Researcher: The target is a glutaredoxin domain-containing protein from Actinomycetes: MSSESATIDFYGASWCGDCRRAQALLEHYGVDFTYHDIDASDDDKNTAIELSGRPNIPVLRFPDGSVLTEPSNPLLNEKLTELGMI

The starting antibody Fv, with each chain numbered sequentially, is: VH: EVQLVQSGAEVKKPGASVKVSCKASGYTSTDYAIHWVRQAPGQGLEWIGGIVLGRSKTKYRQKFQGRVTMTADTSTSTVYMELSSLRSEDTAVYYCARLYDAFAVISPDDEPGVWGQGTLVTVSS VL: DVQVTQSPSSLSASVGDRVTITCRSSQSLDDFLGINYLSWYLHKPGKAPQLLIYEASKRASGVPDRFSGSGSGTDFTLTISSLQPEDFATYYCMQNYGGRYTFGQGTKVEIK

Computed backbone of the complex, before any changes:
């Protein structure tokens, strides 16, 4: 078994409007994801920065290993379609 | 009572910078966004950008990217907007405000629609 | 940036008139969540703008029920069912799709 998740790793925080919007899109389509609250874990905060190269959130790591930072709803929708997740 | 109180009027020459402050009071949290909106004489409202006070997360209108910097001091609950390379068309009243956002965290003391009193910035040679 | 355009730019009306202002967006402001990212503001000289309507049709707290909003996607309307003396002002629509904001150019409602 790979140590990589078969679902999306979502790095965000409850105060972040962009995070709440991206999460709502995933929940609308019933797409599985693991939510990593960067306020609750310095390790998760550091991981999000390592993945994107910057402190911006949300950061989404997809099962194919690709990463989107602060994706728009159209871009996120396109990515999910490309991966067959919707 | 929640309030946004801004610094006083400024007169600047072209090419200078201006830094306007906006002190927020009556809030129990710093996890809210303060936005900056301006109105030039005879013109409508124009959004410049916003900052989440306690997190320093910023967004700027593309037109202002590279000329505007927004910062926050959570210890005084004050946000700042600095606009550089001023031109005569930057003459405007600058407001700080809480704008409506469907995805904002809402708390009992989070009243959308609160605006500062405005700060006149005049750019003239 | 998403653009929003209001019509008319100005109008003259009398107390008691029904007033309708439209706002058209360069792209849809409705996404799969059923949220329309469109608000209406009232602005009087010497005062800060006041939120009237959010999410296209929801009235803000304390706003009289003579103000109503409608529409979805790209076409939105603010209606004042019976204009009052305090309603002479400039009205703005504002979009916030994707957490970025654009105001319309404004509609000045003047006394006839």

Modeller: Every structure and binding outcome here is predicted from a model of the interface, not measured.

Researcher: The first step changes light-chain tyrosine 97 to leucine and glycine 98 to aspartate. Is predicted binding up, down or flat?

Modeller: Up, by a lot. Tyr97 only grazes target Asn73 and Pro74, and Gly98 hardly reaches target Asp18 and Arg21. Now Leu97 rests on target Pro74 and Asp98 on Ser72. Among other shifts, heavy-chain Lys59 gains a salt bridge to target Glu70, while light-chain Asp31 loses its hydrogen bond to target Asn73. A closer fit of CDR-L3 probably helps, though neither change can be credited alone. Both enter the parent sequence, on which the next step builds.

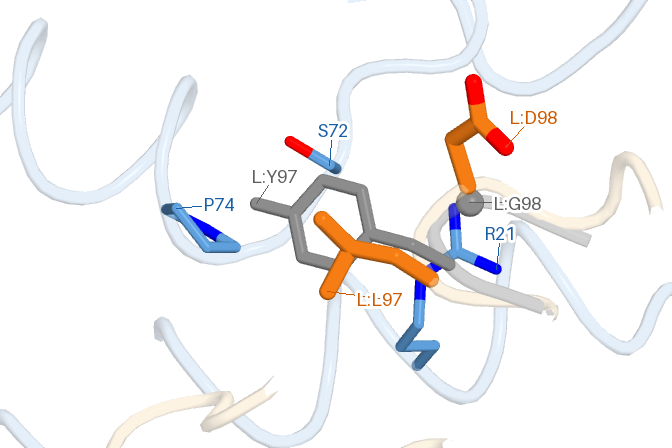
Light-chain tyrosine 97 to leucine and glycine 98 to aspartate, with the old binder overlaid on the new pose: old side chains gray, new ones orange, and target Arg21, Ser72 and Pro74 blue. Each close-up shows one of several predicted models, with close polar atoms joined by dashes; the text follows the consensus of the predictions, so the two can differ.

Researcher: Does heavy-chain lysine 59 to serine, with light-chain phenylalanine 32 to leucine, improve recognition of the target?

Modeller: No, predicted recognition worsens sharply, so the parent sequence stands. Lys59 in CDR-H2 forms salt bridges with target Asp18 and Glu70, and Phe32 in CDR-L1 lies against target Pro74 and Asn77. The variant cannot be placed reliably, so its contacts are unknown. Losing a positive charge beside two acids is a plausible cause, but the leucine may contribute.

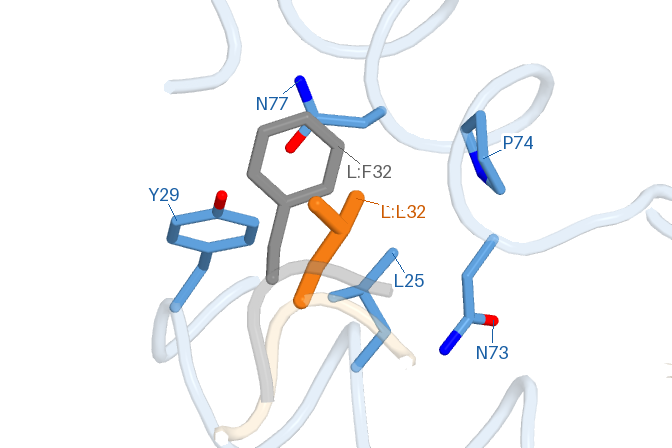
Light-chain phenylalanine 32 to leucine, with target Leu25, Tyr29, Asn73, Pro74 and Asn77.

Researcher: Can you tell me whether heavy-chain valine 105 to alanine, with light-chain leucine 33 to serine, improves or worsens binding?

Modeller: It greatly worsens predicted binding, and neither is kept. Val105 in CDR-H3 sits against target Trp15 and Arg20, whereas alanine just brushes Ser14 and Trp15. Leu33 covers Ala24, Leu25 and His28 on a target helix, and serine retains only Ala24. The heavy-chain Lys59 bridge to target Glu70 also goes. Shrinking two nonpolar side chains probably loosens the fit.

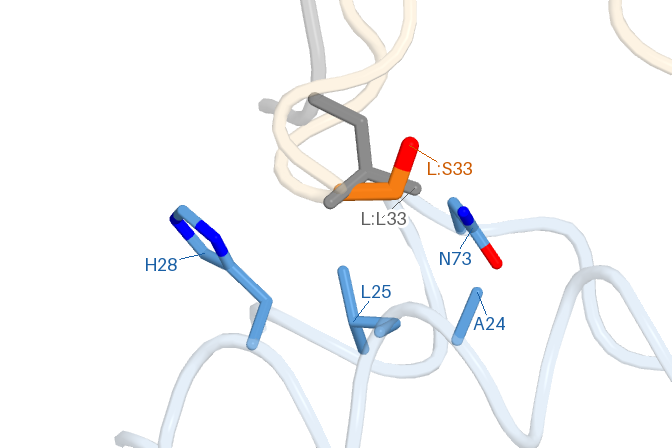
Light-chain leucine 33 to serine, with target Ala24, Leu25, His28 and Asn73.

Researcher: Up, down or flat: binding after heavy-chain valine 105 to aspartate?

Modeller: Down in the prediction, so valine stays. Aspartate loses target Trp15 and scarcely meets Arg20, despite their opposite charges. Heavy-chain Ala104 gains a backbone hydrogen bond to that arginine, but this apparently cannot replace valine's nonpolar contact.

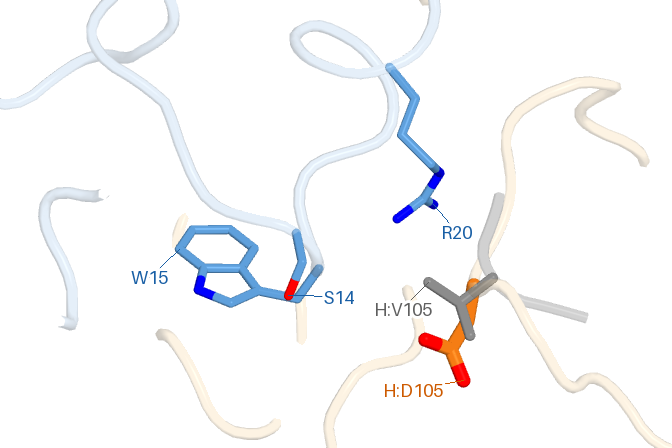
Heavy-chain valine 105 to aspartate, with target Ser14, Trp15 and Arg20.

Researcher: Does heavy-chain arginine 55 to leucine confer better recognition?

Modeller: No, modelled recognition is far worse, and the change is dropped. Arg55 in CDR-H2 lies on target Trp15 and forms a salt bridge with Asp39. No dependable pose emerges for the variant. Leucine offers neither a charge nor a flat group to lay against tryptophan, and either lack might matter.

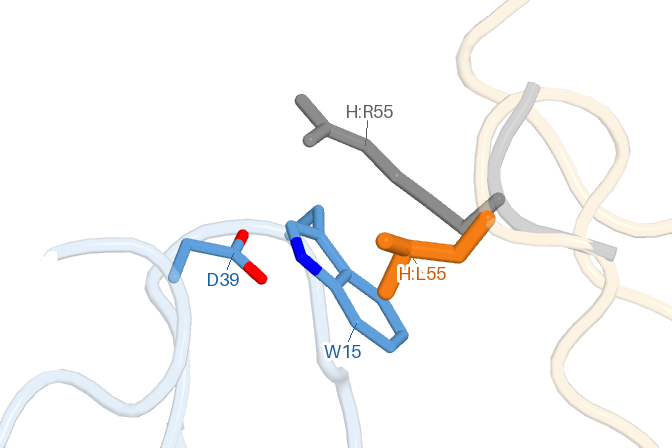
Heavy-chain arginine 55 to leucine, overlaid on the parent sequence's pose, with target Trp15 and Asp39.

Researcher: Does light-chain phenylalanine 32 to proline improve or worsen binding?

Modeller: It improves predicted binding and joins the parent sequence. Where phenylalanine meets target Pro74 and Asn77, proline settles against Leu25 and Tyr29, and neighbouring light-chain Asp31 regains its hydrogen bond to target Asn73. A compact nonpolar residue may fit better beside these helices.

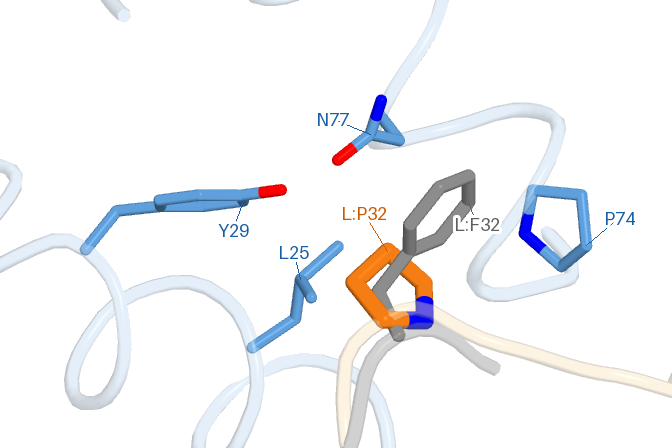
Light-chain phenylalanine 32 to proline, with target Leu25, Tyr29, Pro74 and Asn77.

Researcher: Is binding up, down or flat after heavy-chain phenylalanine 103 to glutamate?

Modeller: Predicted binding is far down, so phenylalanine remains. This CDR-H3 residue spreads over target Gly17, Arg20 and Arg21, with a backbone hydrogen bond to Arg20. Glutamate holds only Arg21, touching it and hydrogen bonding to its backbone. An acid might seem suited to two arginines, but they also present broad surfaces, which the ring seems to cover better.

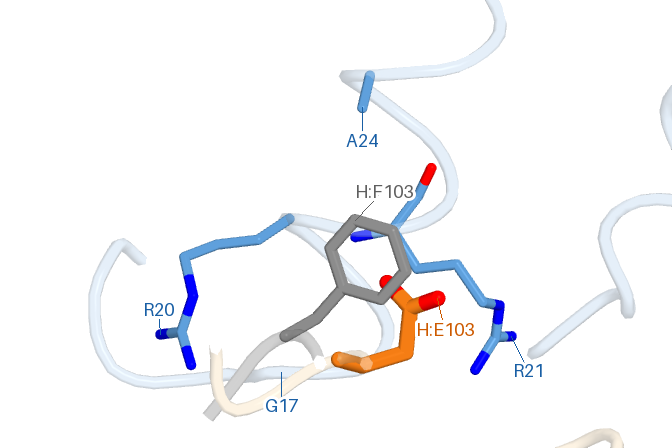
Heavy-chain phenylalanine 103 to glutamate, with target Gly17, Arg20, Arg21 and Ala24.

Researcher: Does light-chain arginine 100 to tyrosine improve recognition?

Modeller: No, predicted recognition is essentially unaffected, and arginine stays. Its salt bridge from CDR-L3 to target Glu70 becomes a hydrogen bond from tyrosine, suggesting that either kind of polar partner serves here.

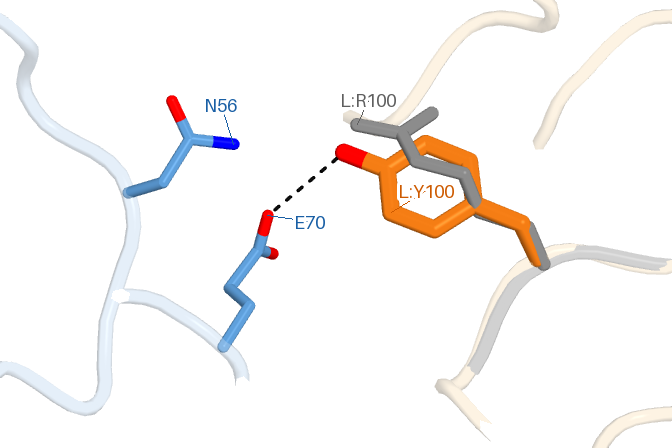
Light-chain arginine 100 to tyrosine, with target Asn56 and Glu70.

Researcher: Is binding improved or worsened by heavy-chain phenylalanine 103 to tyrosine, with light-chain aspartate 31 to asparagine?

Modeller: Severely worsened, in the prediction, and both are set aside. In the parent sequence, Phe103 covers target Gly17, Arg20 and Arg21, and Asp31 hydrogen bonds to target Asn73. The variant's placement is too uncertain for contacts to explain the loss. The added hydroxyl, the removed charge or both could be responsible.

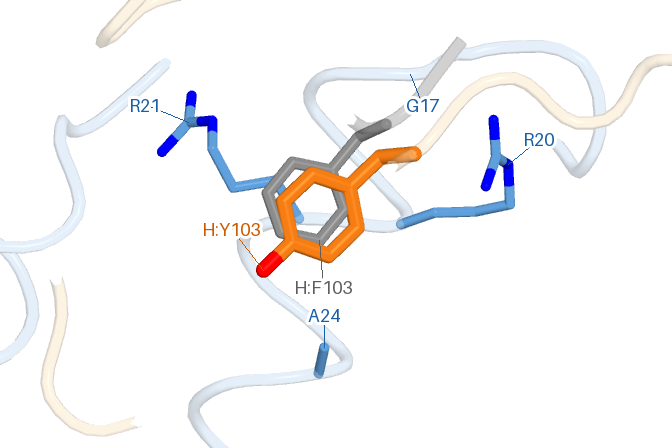
Heavy-chain phenylalanine 103 to tyrosine, with target Gly17, Arg20, Arg21 and Ala24.

Researcher: Light-chain proline 32 to threonine: up, down or flat?

Modeller: Computed binding drops steeply, so proline is retained. Proline nestles against target Leu25 and Tyr29, while threonine only skims those two, His28 and Asn77. Its hydroxyl may suit this partly nonpolar patch poorly, so small size alone seems insufficient.

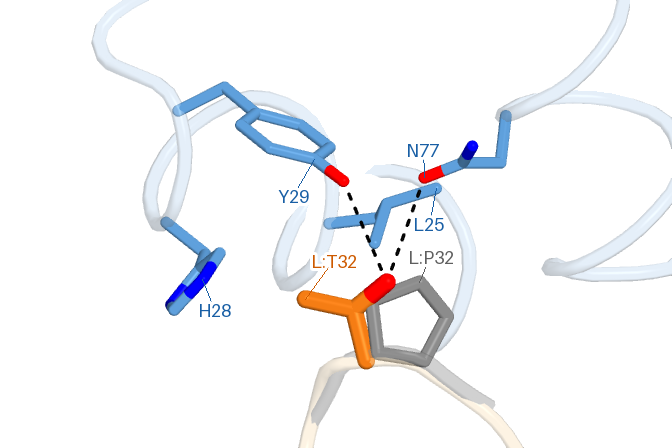
Light-chain proline 32 to threonine, with target Leu25, His28, Tyr29 and Asn77.

Researcher: Do heavy-chain arginine 55 to tyrosine and lysine 57 to tyrosine together confer improved recognition?

Modeller: Yes, predicted recognition improves, and both enter the parent sequence. Tyr55 stays on target Trp15 but gives up the salt bridge to Asp39. Lys57 touches target Trp15 and hydrogen bonds to the Pro55 backbone. Tyr57 lies across target Trp15, Asn56 and Ile57, hydrogen bonding to Asn56 and the Ile57 backbone. Heavy-chain Thr58 adds a backbone hydrogen bond to target Asn56. Wider contact with this loop plausibly outweighs the lost bridge, though the credit belongs to the pair.

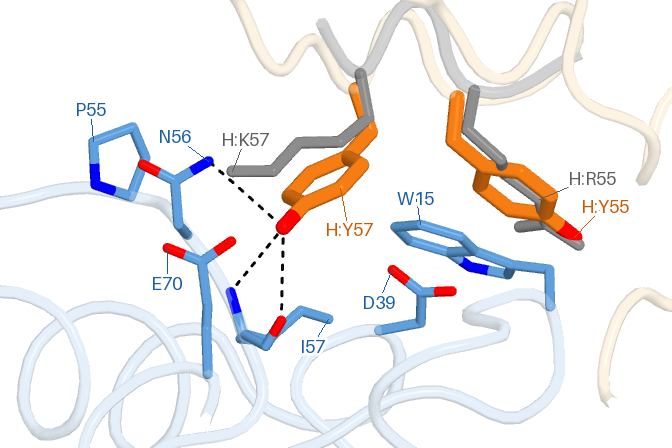
Heavy-chain arginine 55 to tyrosine and lysine 57 to tyrosine, with target Trp15, Asp39, Pro55, Asn56, Ile57 and Glu70.

Researcher: Can you tell me whether heavy-chain glycine 113 to alanine, with light-chain proline 32 to valine, improves or worsens binding?

Modeller: Neither; the prediction looks neutral, and the parent sequence is unchanged. Position 113 in CDR-H3 has no consistent target contact with either residue. Pro32, here against target Leu25 and Asn77, gives way to a valine against Tyr29. That fits a preference for compact nonpolar residues, although valine is not tested alone.

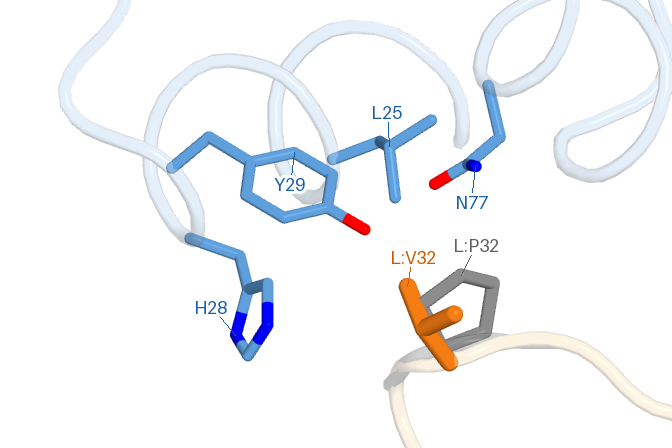
Light-chain proline 32 to valine, with target Leu25, His28, Tyr29 and Asn77.

Researcher: Up, down or flat after heavy-chain tyrosine 55 to methionine and light-chain leucine 33 to serine?

Modeller: Expected binding is down, so neither carries forward. Methionine, like tyrosine, contacts target Trp15, but serine loses leucine's hold on target Ala24 and Leu25, keeping only His28. The uncovered helix is a likely cause, though losing the aromatic ring may also cost something.

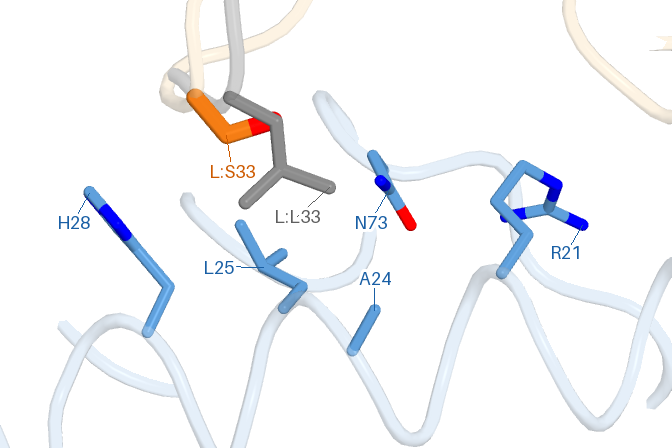
Light-chain leucine 33 to serine, with target Arg21, Ala24, Leu25, His28 and Asn73.

Researcher: Does light-chain proline 32 to tyrosine give better recognition?

Modeller: No, modelled recognition worsens, and proline stays. Tyrosine keeps target Asn77 but trades Leu25 for Pro74, sitting much as phenylalanine does. Light-chain Asp31 loses its hydrogen bond to target Asn73, and heavy-chain Asp101 comes close to the like-charged target Asp18. The bulky ring may shift the binder unfavorably.

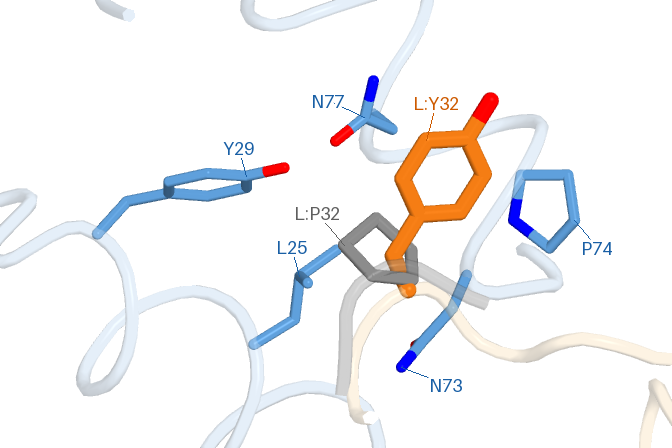
Light-chain proline 32 to tyrosine, with target Leu25, Tyr29, Asn73, Pro74 and Asn77.

Researcher: Does heavy-chain threonine 58 to asparagine improve or worsen binding?

Modeller: Neither; predicted binding is about the same, so threonine is kept. Both residues make the backbone hydrogen bond from CDR-H2 to target Asn56, which probably depends little on the side chain.

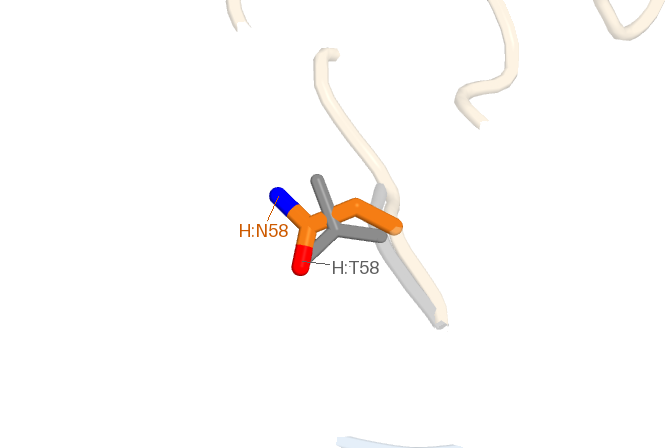
Heavy-chain threonine 58 to asparagine, with no target residue near enough to draw.

Researcher: Is binding up, down or flat with heavy-chain threonine 58 to valine and light-chain leucine 33 to isoleucine?

Modeller: Roughly flat in the prediction, and neither is adopted. Valine preserves the backbone hydrogen bond to target Asn56, and isoleucine covers target Ala24, Leu25 and His28 as leucine does. Similar nonpolar bulk appears sufficient on that helix.

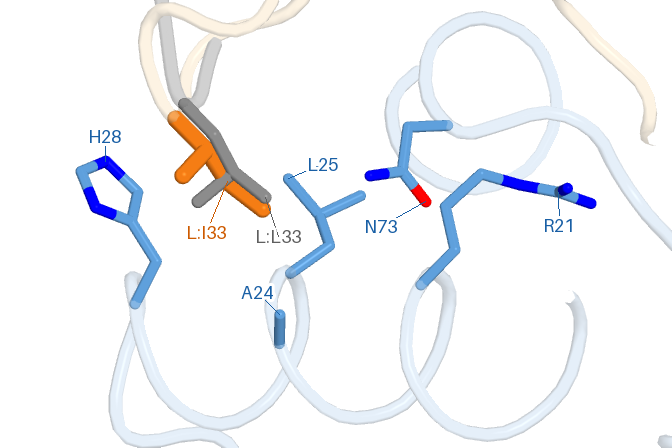
Light-chain leucine 33 to isoleucine, with target Arg21, Ala24, Leu25, His28 and Asn73.

Researcher: Which design ranks best overall?

Modeller: The one combining heavy-chain Tyr55 and Tyr57 with light-chain Pro32, Leu97 and Asp98, predicted to bind far better than the start: VH: EVQLVQSGAEVKKPGASVKVSCKASGYTSTDYAIHWVRQAPGQGLEWIGGIVLGYSYTKYRQKFQGRVTMTADTSTSTVYMELSSLRSEDTAVYYCARLYDAFAVISPDDEPGVWGQGTLVTVSS VL: DVQVTQSPSSLSASVGDRVTITCRSSQSLDDPLGINYLSWYLHKPGKAPQLLIYEASKRASGVPDRFSGSGSGTDFTLTISSLQPEDFATYYCMQNLDGRYTFGQGTKVEIK

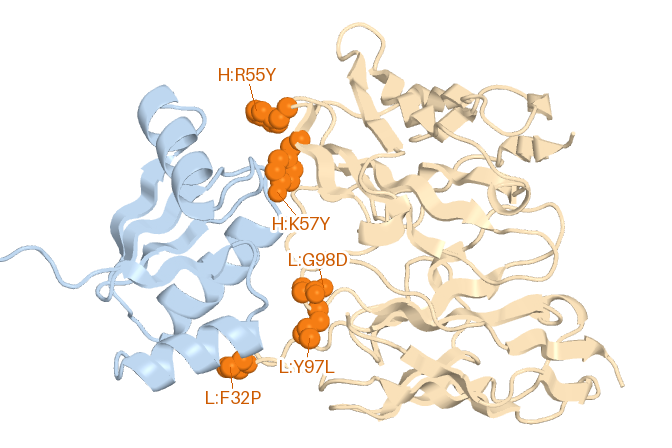
The whole final complex, with the target pale blue, the binder pale orange and side chains that differ from the start as orange spheres.

Researcher: What does this target want from a binder?

Modeller: The predictions favor aromatic and nonpolar cover around target Trp15, from heavy-chain Val52, Tyr55, Tyr57 and Val105, with Tyr57 also hydrogen bonding to the target's Asn56 loop. They favor heavy-chain Phe103 across target Arg20 and Arg21, and probably a positive heavy-chain Lys59 beside target Asp18.

On the light-chain side, they favor a compact nonpolar residue at 32, leucine or isoleucine at 33, and the Leu97 and Asp98 pair against target Ser72 and Pro74. Heavy-chain 58 and light-chain 100 appear tolerant when their polar contacts survive.

They disfavor acids at heavy-chain 103 and 105, leucine at heavy-chain 55, and threonine or large aromatic rings at light-chain 32. Serine at light-chain 33 also looks unfavorable, though it appears only alongside other changes.